# Refining a minibinder against a NUDIX hydrolase

The target is a NUDIX hydrolase from the Terrabacteria group, possibly one domain of it.

Target sequence: MSAGSTETVNSNHIDDSPRARCVASVLIKGDRVLLVKRQPHRRVYPDLWDLPGGHIEGNESPEEALRREAREELGIDVEEYHELGTVLDPVEPADIIVFAITTWHGEPTNAAPDEHSEIDWFTQGKLPESAALDCYRKEVTETLTAART

Starting binder: MSEEEKEEKELKKSFKEVQKLLERMQEIREKVEKGEKVSRKEVEELEKSFDEWEEKYKEILEKFGQTSLLRYFDKNMKKFMKWINKQLQ

Predicted complex (target, then binder):
């Protein structure tokens, strides 16, 4: 018997951080944004176009995670960037800090082929219909619009 | 509170509620994978909760451009129901 089975003490220990923190990148080149296509075998949003990004790990800052993920997924070194805001993904419980990246060193490649089947550049008018992108549509479209002016 | 702020709060609420429904769906899937008994009542209650969630939030989700997300949830639930009904035969 456990009189305290309804208490939240167990959830308060190691698992007290119920919400993951992530970063996502809006890489802008001219009038285009870089997207990655999630591998079909992934549990969440399989086979859908998404922004590059991932979880903030350990004690790294959001900016450190941004740079690490860009290197890991795209093989690039971020140079100029700015924060666009924070969004919530309803499928994976995470707060996602979204950055625009305007300059970088290197040529983006699919550096994480176990996670992504391809990468490609899209203009605003050709953005794919993707559930993974819906939470970011404002950030992406505003960034593309600003780049044209 | 501005109208836009009220609507953004409602959108966030919809996301938190559906996250709980997805957790319930995953719990049922795990029970089946472990060979544990899952009742039709549990499955029907989940489906009803999802239908109620969709009815409550569809308009705000559409207003904020979450149309692909709505279709994703509909497909996910239909796929789950097809799978679970086969398991319960």
């Amino acid at each position: 018997m456990s009189a305290g089975s309804t208490e939240t003490v167990n959830s308060n220990h190691i698992d007290d951080s119920p919400r993951a923190r992530c970063v996502a990148s809006v890489l802008i080149k001219g009038d285009r944004v870089l997207l990655v296509k999630r591998q079909p075998h992934r549990r969440v949003y399989p086979d859908l176009w998404d922004l590059p990004g991932g979880h903030i790990e350990g004690n790294e800052s959001p900016e450190e995670a941004l740079r690490r993920e860009a290197r890991e997924e795209l093989g690039i070194d971020v140079e100029e960037y700015h924060e666009l805001g924070t969004v919530l993904d309803p499928v994976e419980p995470a707060d996602i800090i979204v950055f625009a990246i305007t300059t970088w060193h290197g040529e983006p490649t699919n550096a994480a082929p176990d996670e992504h089947s391809e990468i490609d550049w899209f203009t605003q008018g050709k953005l794919p219909e993707s559930a993974a992108l819906d939470c970011y549509r404002k950030e992406v479209t505003e960034t593309l619009t600003a780049a044209r002016t | 509170m501005s109208e836009e702020e009220k609507e953004e709060k409602e959108l966030k609420k919809s996301f938190k509620e559906v996250q709980k429904l997805l957790e319930r769906m995953q719990e049922i899937r795990e029970k089946v994978e472990k060979g544990e008994k899952v009742s039709r009542k549990e499955v029907e209650e989940l489906e009803k909760s999802f239908d109620e969630w969709e009815e409550k939030y569809k308009e705000i989700l559409e207003k904020f451009g979450q149309t692909s997300l709505l279709r994703y949830f509909d497909k996910n639930m239909k796929k789950f129901m097809k799978w679970i009904n086969k398991q319960l035969q």

Every structure and binding effect described here was computed, and none was measured.

## 1. F15L and L69D

In the binder's first helix, F15 packed against target L88 and P90. In its third, L69 lay against target P90 and D134, and its backbone hydrogen-bonded to D134. Modelled with the target, the F15L/L69D variant seemed a far weaker binder than the starting design. It had no reliable docked position. Placing an aspartate beside the acidic D134 was a plausible cause, although this candidate could not separate the two mutations.

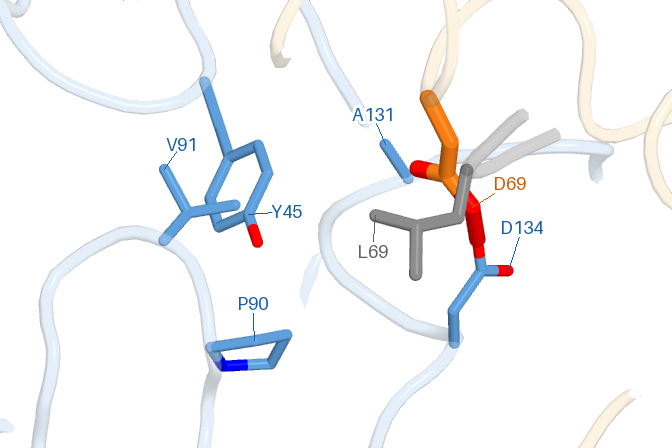
L69D is shown near target Y45, P90, V91, A131 and D134, with the old side chain gray, the new one orange and target residues blue. Only one of the repeated predictions is pictured each time, with dashes for its possible hydrogen bonds; the description keeps to bonds found in a majority of the models.

## 2. K12A and S68Y

Binder K12 only grazed target L88, while S68 nestled against S130 and A131 and made a backbone hydrogen bond to D134. The predictions rated K12A/S68Y as probably a much worse binder. No convincing complex emerged, perhaps because a tyrosine ring could not fit where the small serine had been.

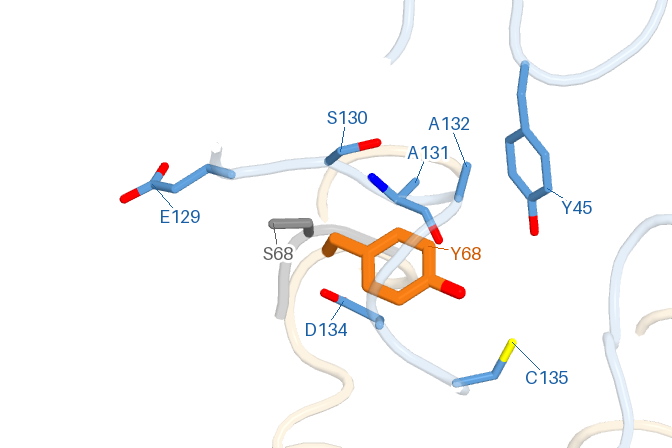
S68Y, overlaid on the earlier design's pose, is shown with target E129, S130, A131 and D134.

## 3. F15Y and S68F

This candidate added a hydroxyl to the binder ring resting on target L88 and P90, and put phenylalanine in place of the serine beside S130 and A131. As I read the prediction, F15Y/S68F was a large loss for binding. Its placement was uncertain. Crowding at position 68 could again have been responsible, as could the new polar group at 15.

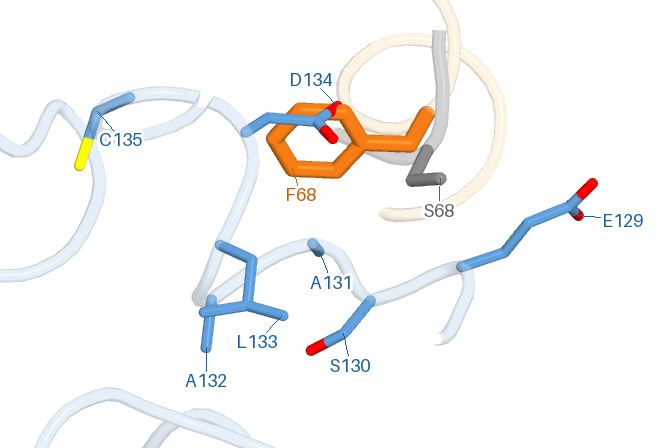
S68F, overlaid on the earlier design's pose, is shown with target S130, A131 and D134.

## 4. F15E and Q19R

Both mutations introduced charge into the first helix, where binder F15 touched target L88 and P90, and binder Q19 touched P90 and P93. The predicted hold on the target became far looser. The model found no dependable arrangement, and the starting design remained the best so far. Leucine and proline offer a charged group no partner, which may have made this patch costly to cover.

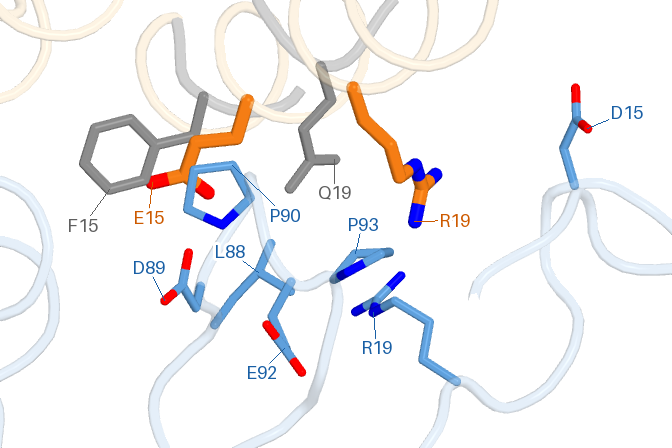
Q19R and F15E are shown with target R19, L88, P90 and P93.

## 5. L22M

Binder L22, in the first helix, packed against V91 in a target loop. L22M left the computed stability of the complex about unchanged and was not kept. The methionine made no consistent contact, and binder Y72 lost touch with target L48, but binder E8 gained a salt bridge to target K138. These shifts may have cancelled, or each may have mattered little.

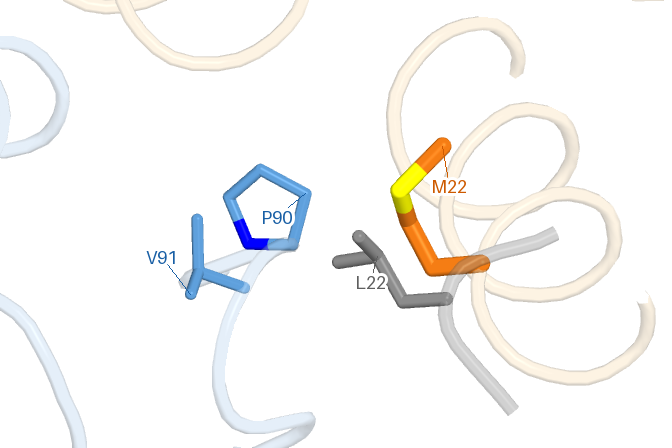
L22M is shown with target P90 and V91.

## 6. F15L

Here leucine alone replaced the binder phenylalanine lying on target L88 and P90. In the modelled complex, F15L appeared to be a stronger binder, and it became the best design so far.

Leucine kept both contacts, and binder E8 paired with target K138. Binder L69 left P90, while Y72 lost its contact with L48 and its hydrogen bond to the backbone of target Y45. A smaller nonpolar group may have let the helix settle more comfortably, though the contacts did not fully explain the gain. The result also pointed to L69D as the damaging mutation in the first candidate.

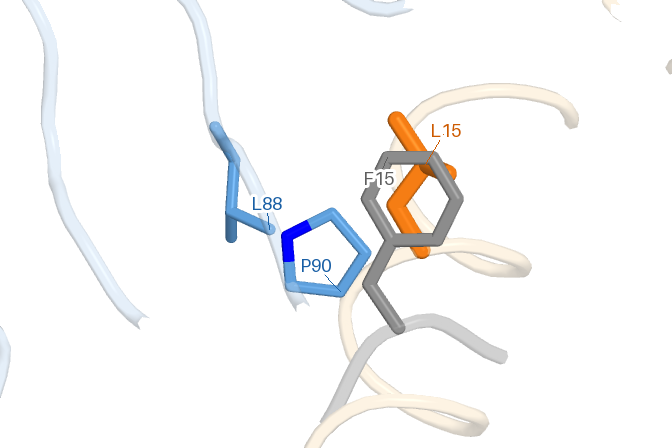
F15L is shown with target L88 and P90.

## 7. E8V and S68E

Binder E8 now formed a salt bridge with target K138, and S68 touched S130 and bonded through its backbone to D134. E8V/S68E was predicted to be, in all likelihood, a much poorer binder than the F15L design. It could not be docked with confidence. Valine cannot form a salt bridge, and glutamate brought negative charge near target E129 and D134, so either could have hurt.

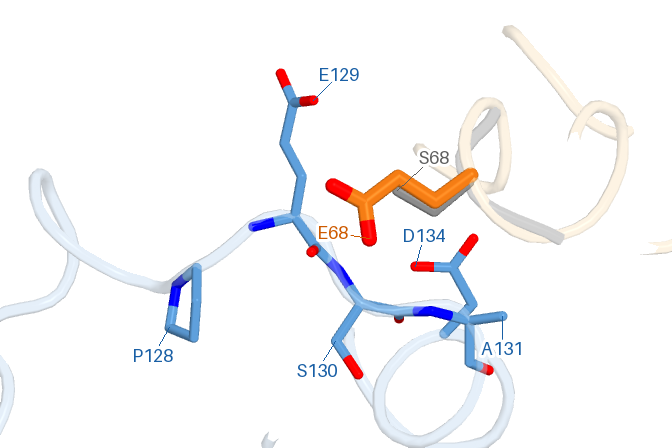
S68E, overlaid on the earlier design's pose, is shown with target E129, S130, A131 and D134.

## 8. L15P

Proline replaced the binder leucine covering target L88 and P90. I read L15P as a predicted non-event for binding, and leucine stayed. Proline touched the same two residues, suggesting that a compact nonpolar group was enough. It generally strains helices, however, so the tie was little reason to favor it.

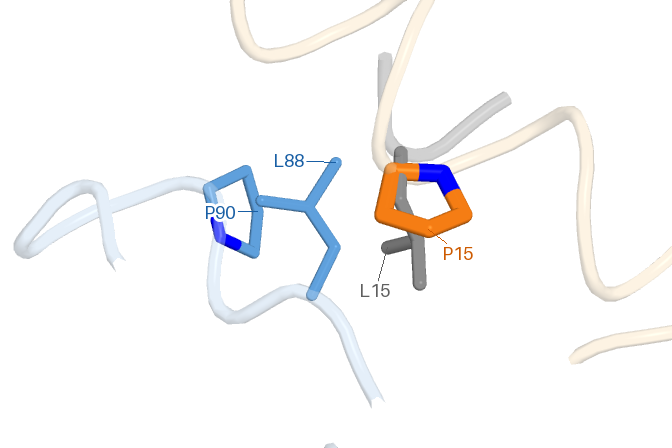
L15P is shown with target L88 and P90.

## 9. L15D

The same binder leucine, on target L88 and P90, was changed to aspartate. The computed grip on the target was much looser. Aspartate retained P90 but lost L88. It resembles leucine in shape, so the likely problem was a charge, stripped of some of its water, against a nonpolar surface.

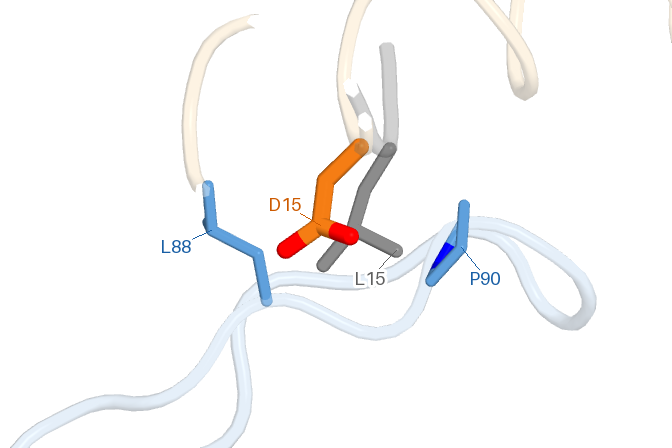
L15D is shown with target L88 and P90.

## 10. L15F and T67R

This candidate restored phenylalanine over target L88 and P90 and replaced binder T67, which only brushed D134. The pair was predicted to destabilize the complex greatly and was discarded.

The contacts that F15L had removed returned, and the backbone of binder R67 bonded to D134. However, the salt bridge from binder E8 disappeared, as did the packing of binder K16 on L88 and V18 on P90. Undoing F15L probably explained part of the loss, and arginine may have added to it.

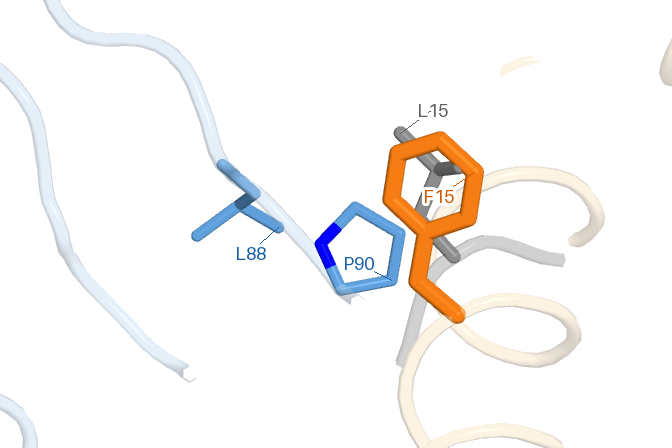
L15F is shown with target L88 and P90.

## 11. K16E and M25R

Both sites lay in the binder's first helix, where K16 packed against target L88 and M25 had no lasting target contact. As modelled, K16E/M25R seemed to bind more strongly, and both mutations joined F15L in the best design so far.

Binder Y72 regained its hydrogen bond to the backbone of target Y45. Yet binder R25 made no steady contact, and E16 sat near the like charge of target D16. These contacts offered no clear explanation, and neither mutation could be credited alone.

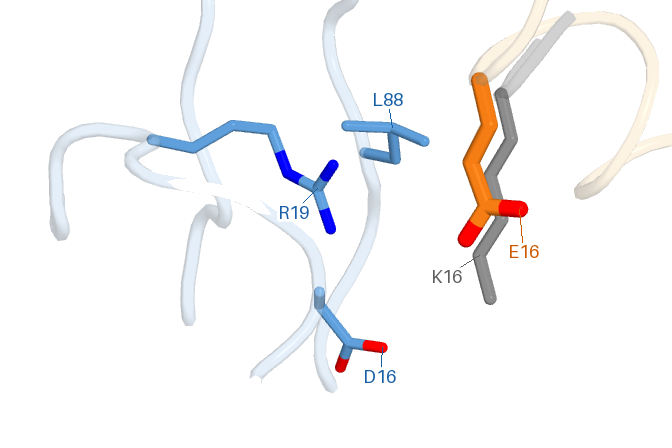
K16E is shown with target D16, R19 and L88.

## 12. E16V and E23R

Valine replaced the binder glutamate near target D16, and arginine replaced binder E23, which had no regular partner on the target. E16V/E23R was computed to be probably a far worse binder.

Binder V16 scarcely reached L88, while R23 packed against and hydrogen-bonded to target S17. Two hydrogen bonds vanished, from binder T67 to D134 and from Y72 to Y45. The new contact may have shifted the binder, or valine may have suited the helix poorly.

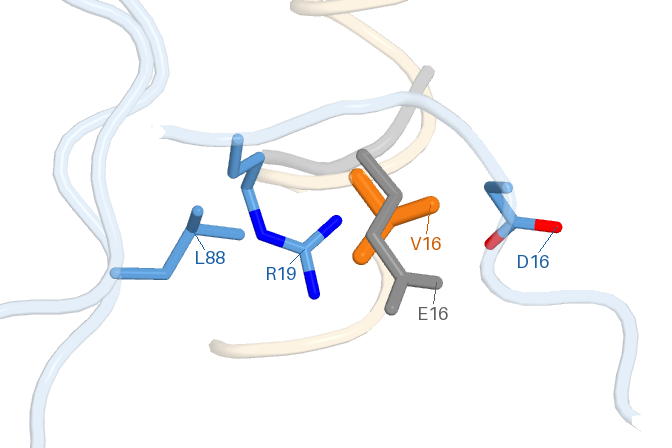
E16V is shown with target D16, R19 and L88.

## 13. E16W

Binder E16, close to target D16, was next changed alone to tryptophan. To my eye, the prediction made E16W a loss for binding, so glutamate stayed. The ring packed against target R19, while binder Q19 lost its contact with that arginine. Tryptophan may have displaced a useful neighbor, and removing the like charge was evidently not enough to help.

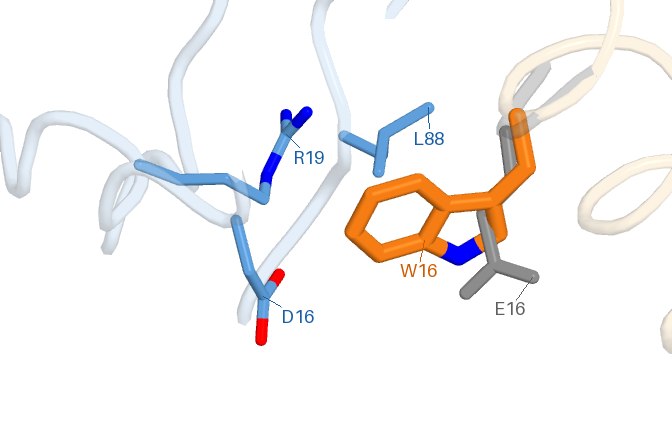
E16W is shown with target D16, R19 and L88.

## 14. G65D and S68M

Binder G65, in the loop before the third helix, lightly touched target D134 and R137, and S68 sat against S130, A131 and D134. With G65D/S68M, the expected hold on the target was far looser. No trustworthy complex was found. Even flexible methionine may have been too large for position 68, though the aspartate could have contributed.

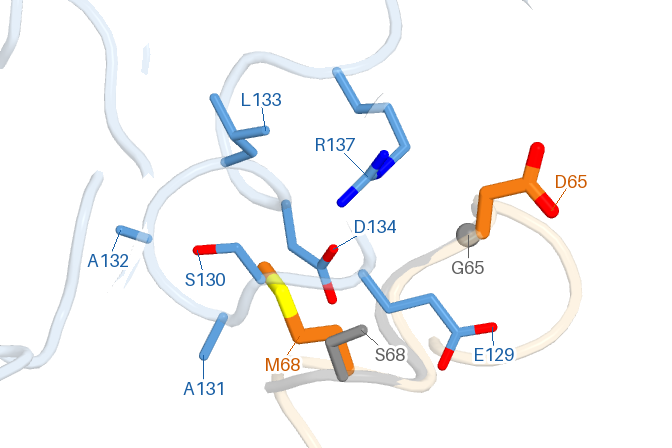
S68M and G65D, overlaid on the earlier design's pose, are shown with target S130, A131, D134 and R137.

## 15. G65E

Glutamate alone replaced the binder glycine skimming target D134 and R137. G65E left the predicted stability of the complex much the same and was not adopted. The contacts remained marginal, with no salt bridge to R137. Tolerance of an acid here suggested that S68M had been the larger problem in the previous candidate.

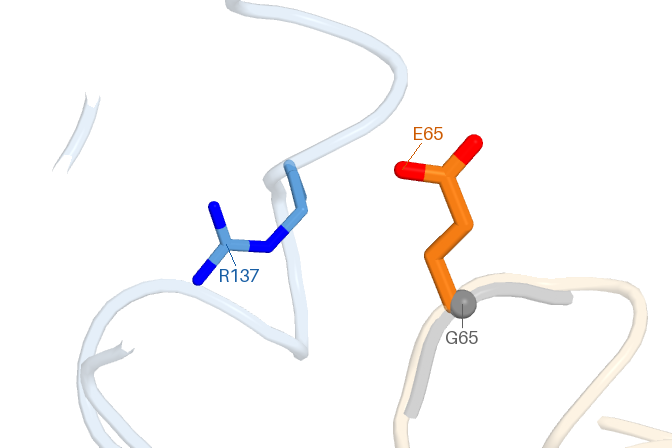
G65E is shown with target R137.

## 16. G65F and S68N

Phenylalanine replaced binder G65, at the fringe of target D134 and R137, and asparagine replaced S68, beside S130 and A131. The modelled G65F/S68N variant looked a much weaker binder. It had no credible docked position, like every candidate that replaced S68. That pattern implied a tight space around the serine, although it was never mutated alone.

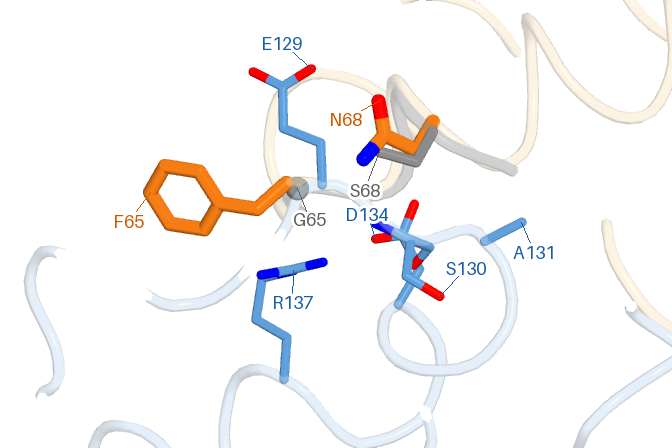
S68N and G65F, overlaid on the earlier design's pose, are shown with target S130, A131, D134 and R137.

## 17. M1Q and Q66F

Binder M1 made no stable target contact. Q66, in the third helix, packed on target D134 and hydrogen-bonded to its backbone. M1Q/Q66F was predicted to be probably a better binder, and it became the best design so far.

Binder F66 gave up the hydrogen bond but packed against both D134 and C135, and binder K20 gained a salt bridge to target D16. Since Q1 still made no steady contact, the ring's broader packing was the likelier cause, though it was not tested separately.

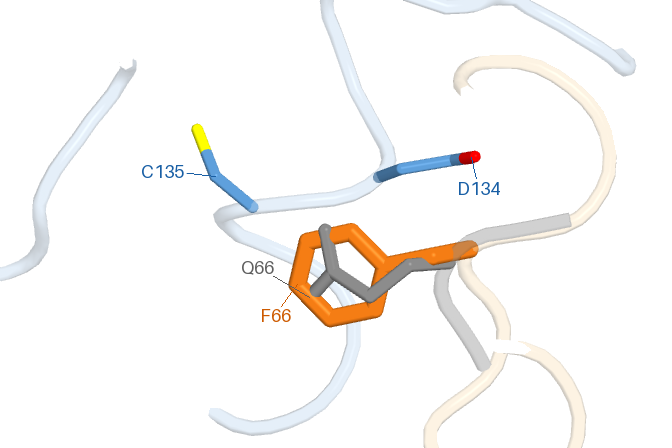
Q66F is shown with target D134 and C135.

## 18. E23K and E33K

Two glutamates in the binder's first helix, neither in steady contact with the target, became lysines. The pair was computed to destabilize the complex and was not kept. Binder K23 just reached target I14 and D15, K33 found no partner, and the bridge from binder K20 to target D16 was lost. The added positive charge near K20 may have disturbed that pairing.

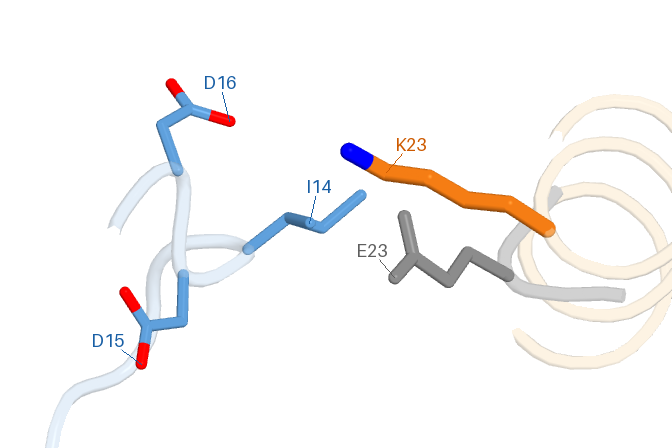
E23K is shown with target I14, D15 and D16.

## The resulting design

The best design overall was candidate 17, carrying M1Q, F15L, K16E, M25R and Q66F. It was predicted to bind far better than the starting design, with a confidently modelled interface.

Final sequence: QSEEEKEEKELKKSLEEVQKLLERRQEIREKVEKGEKVSRKEVEELEKSFDEWEEKYKEILEKFGFTSLLRYFDKNMKKFMKWINKQLQ

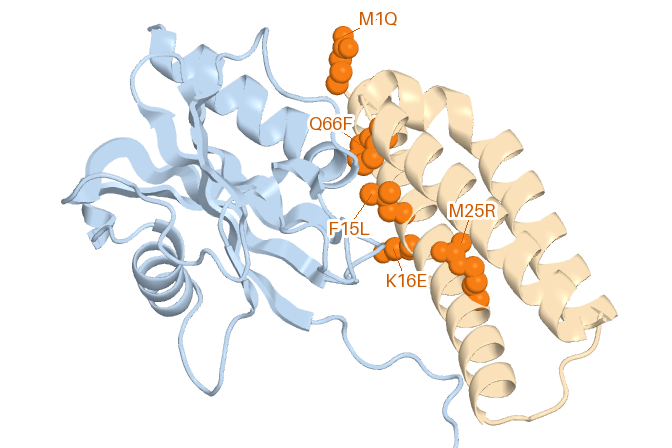
The whole final complex is shown with the target pale blue, the binder pale orange and the side chains that differ from the start as orange spheres.

## What this target wants from a binder

The predictions favored nonpolar cover for target L88, P90 and V91. At binder position 15, leucine did better than phenylalanine and far better than aspartate. Binder V18, Q19, L22 and F73 completed this patch, with methionine tolerated at 22.

In the binder's third helix, the backbone of residues 67 to 69 hydrogen-bonded to target D134. The favored designs kept a small serine at 68 and a nonpolar leucine at 69, and the best added phenylalanine at 66 against target C135. Binder Y72, never mutated, bridged target Y45, L48, V91 and A131.

Salt bridges joined binder E8, K20 and R71 to target K138, D16 and E129, respectively, though their individual worth was untested. The predictions argued against an acid at binder position 15 and tryptophan at 16. On the weaker evidence of paired mutations, they also disfavored larger residues at 68, aspartate at 69, arginine at 67 and positive charge at 23.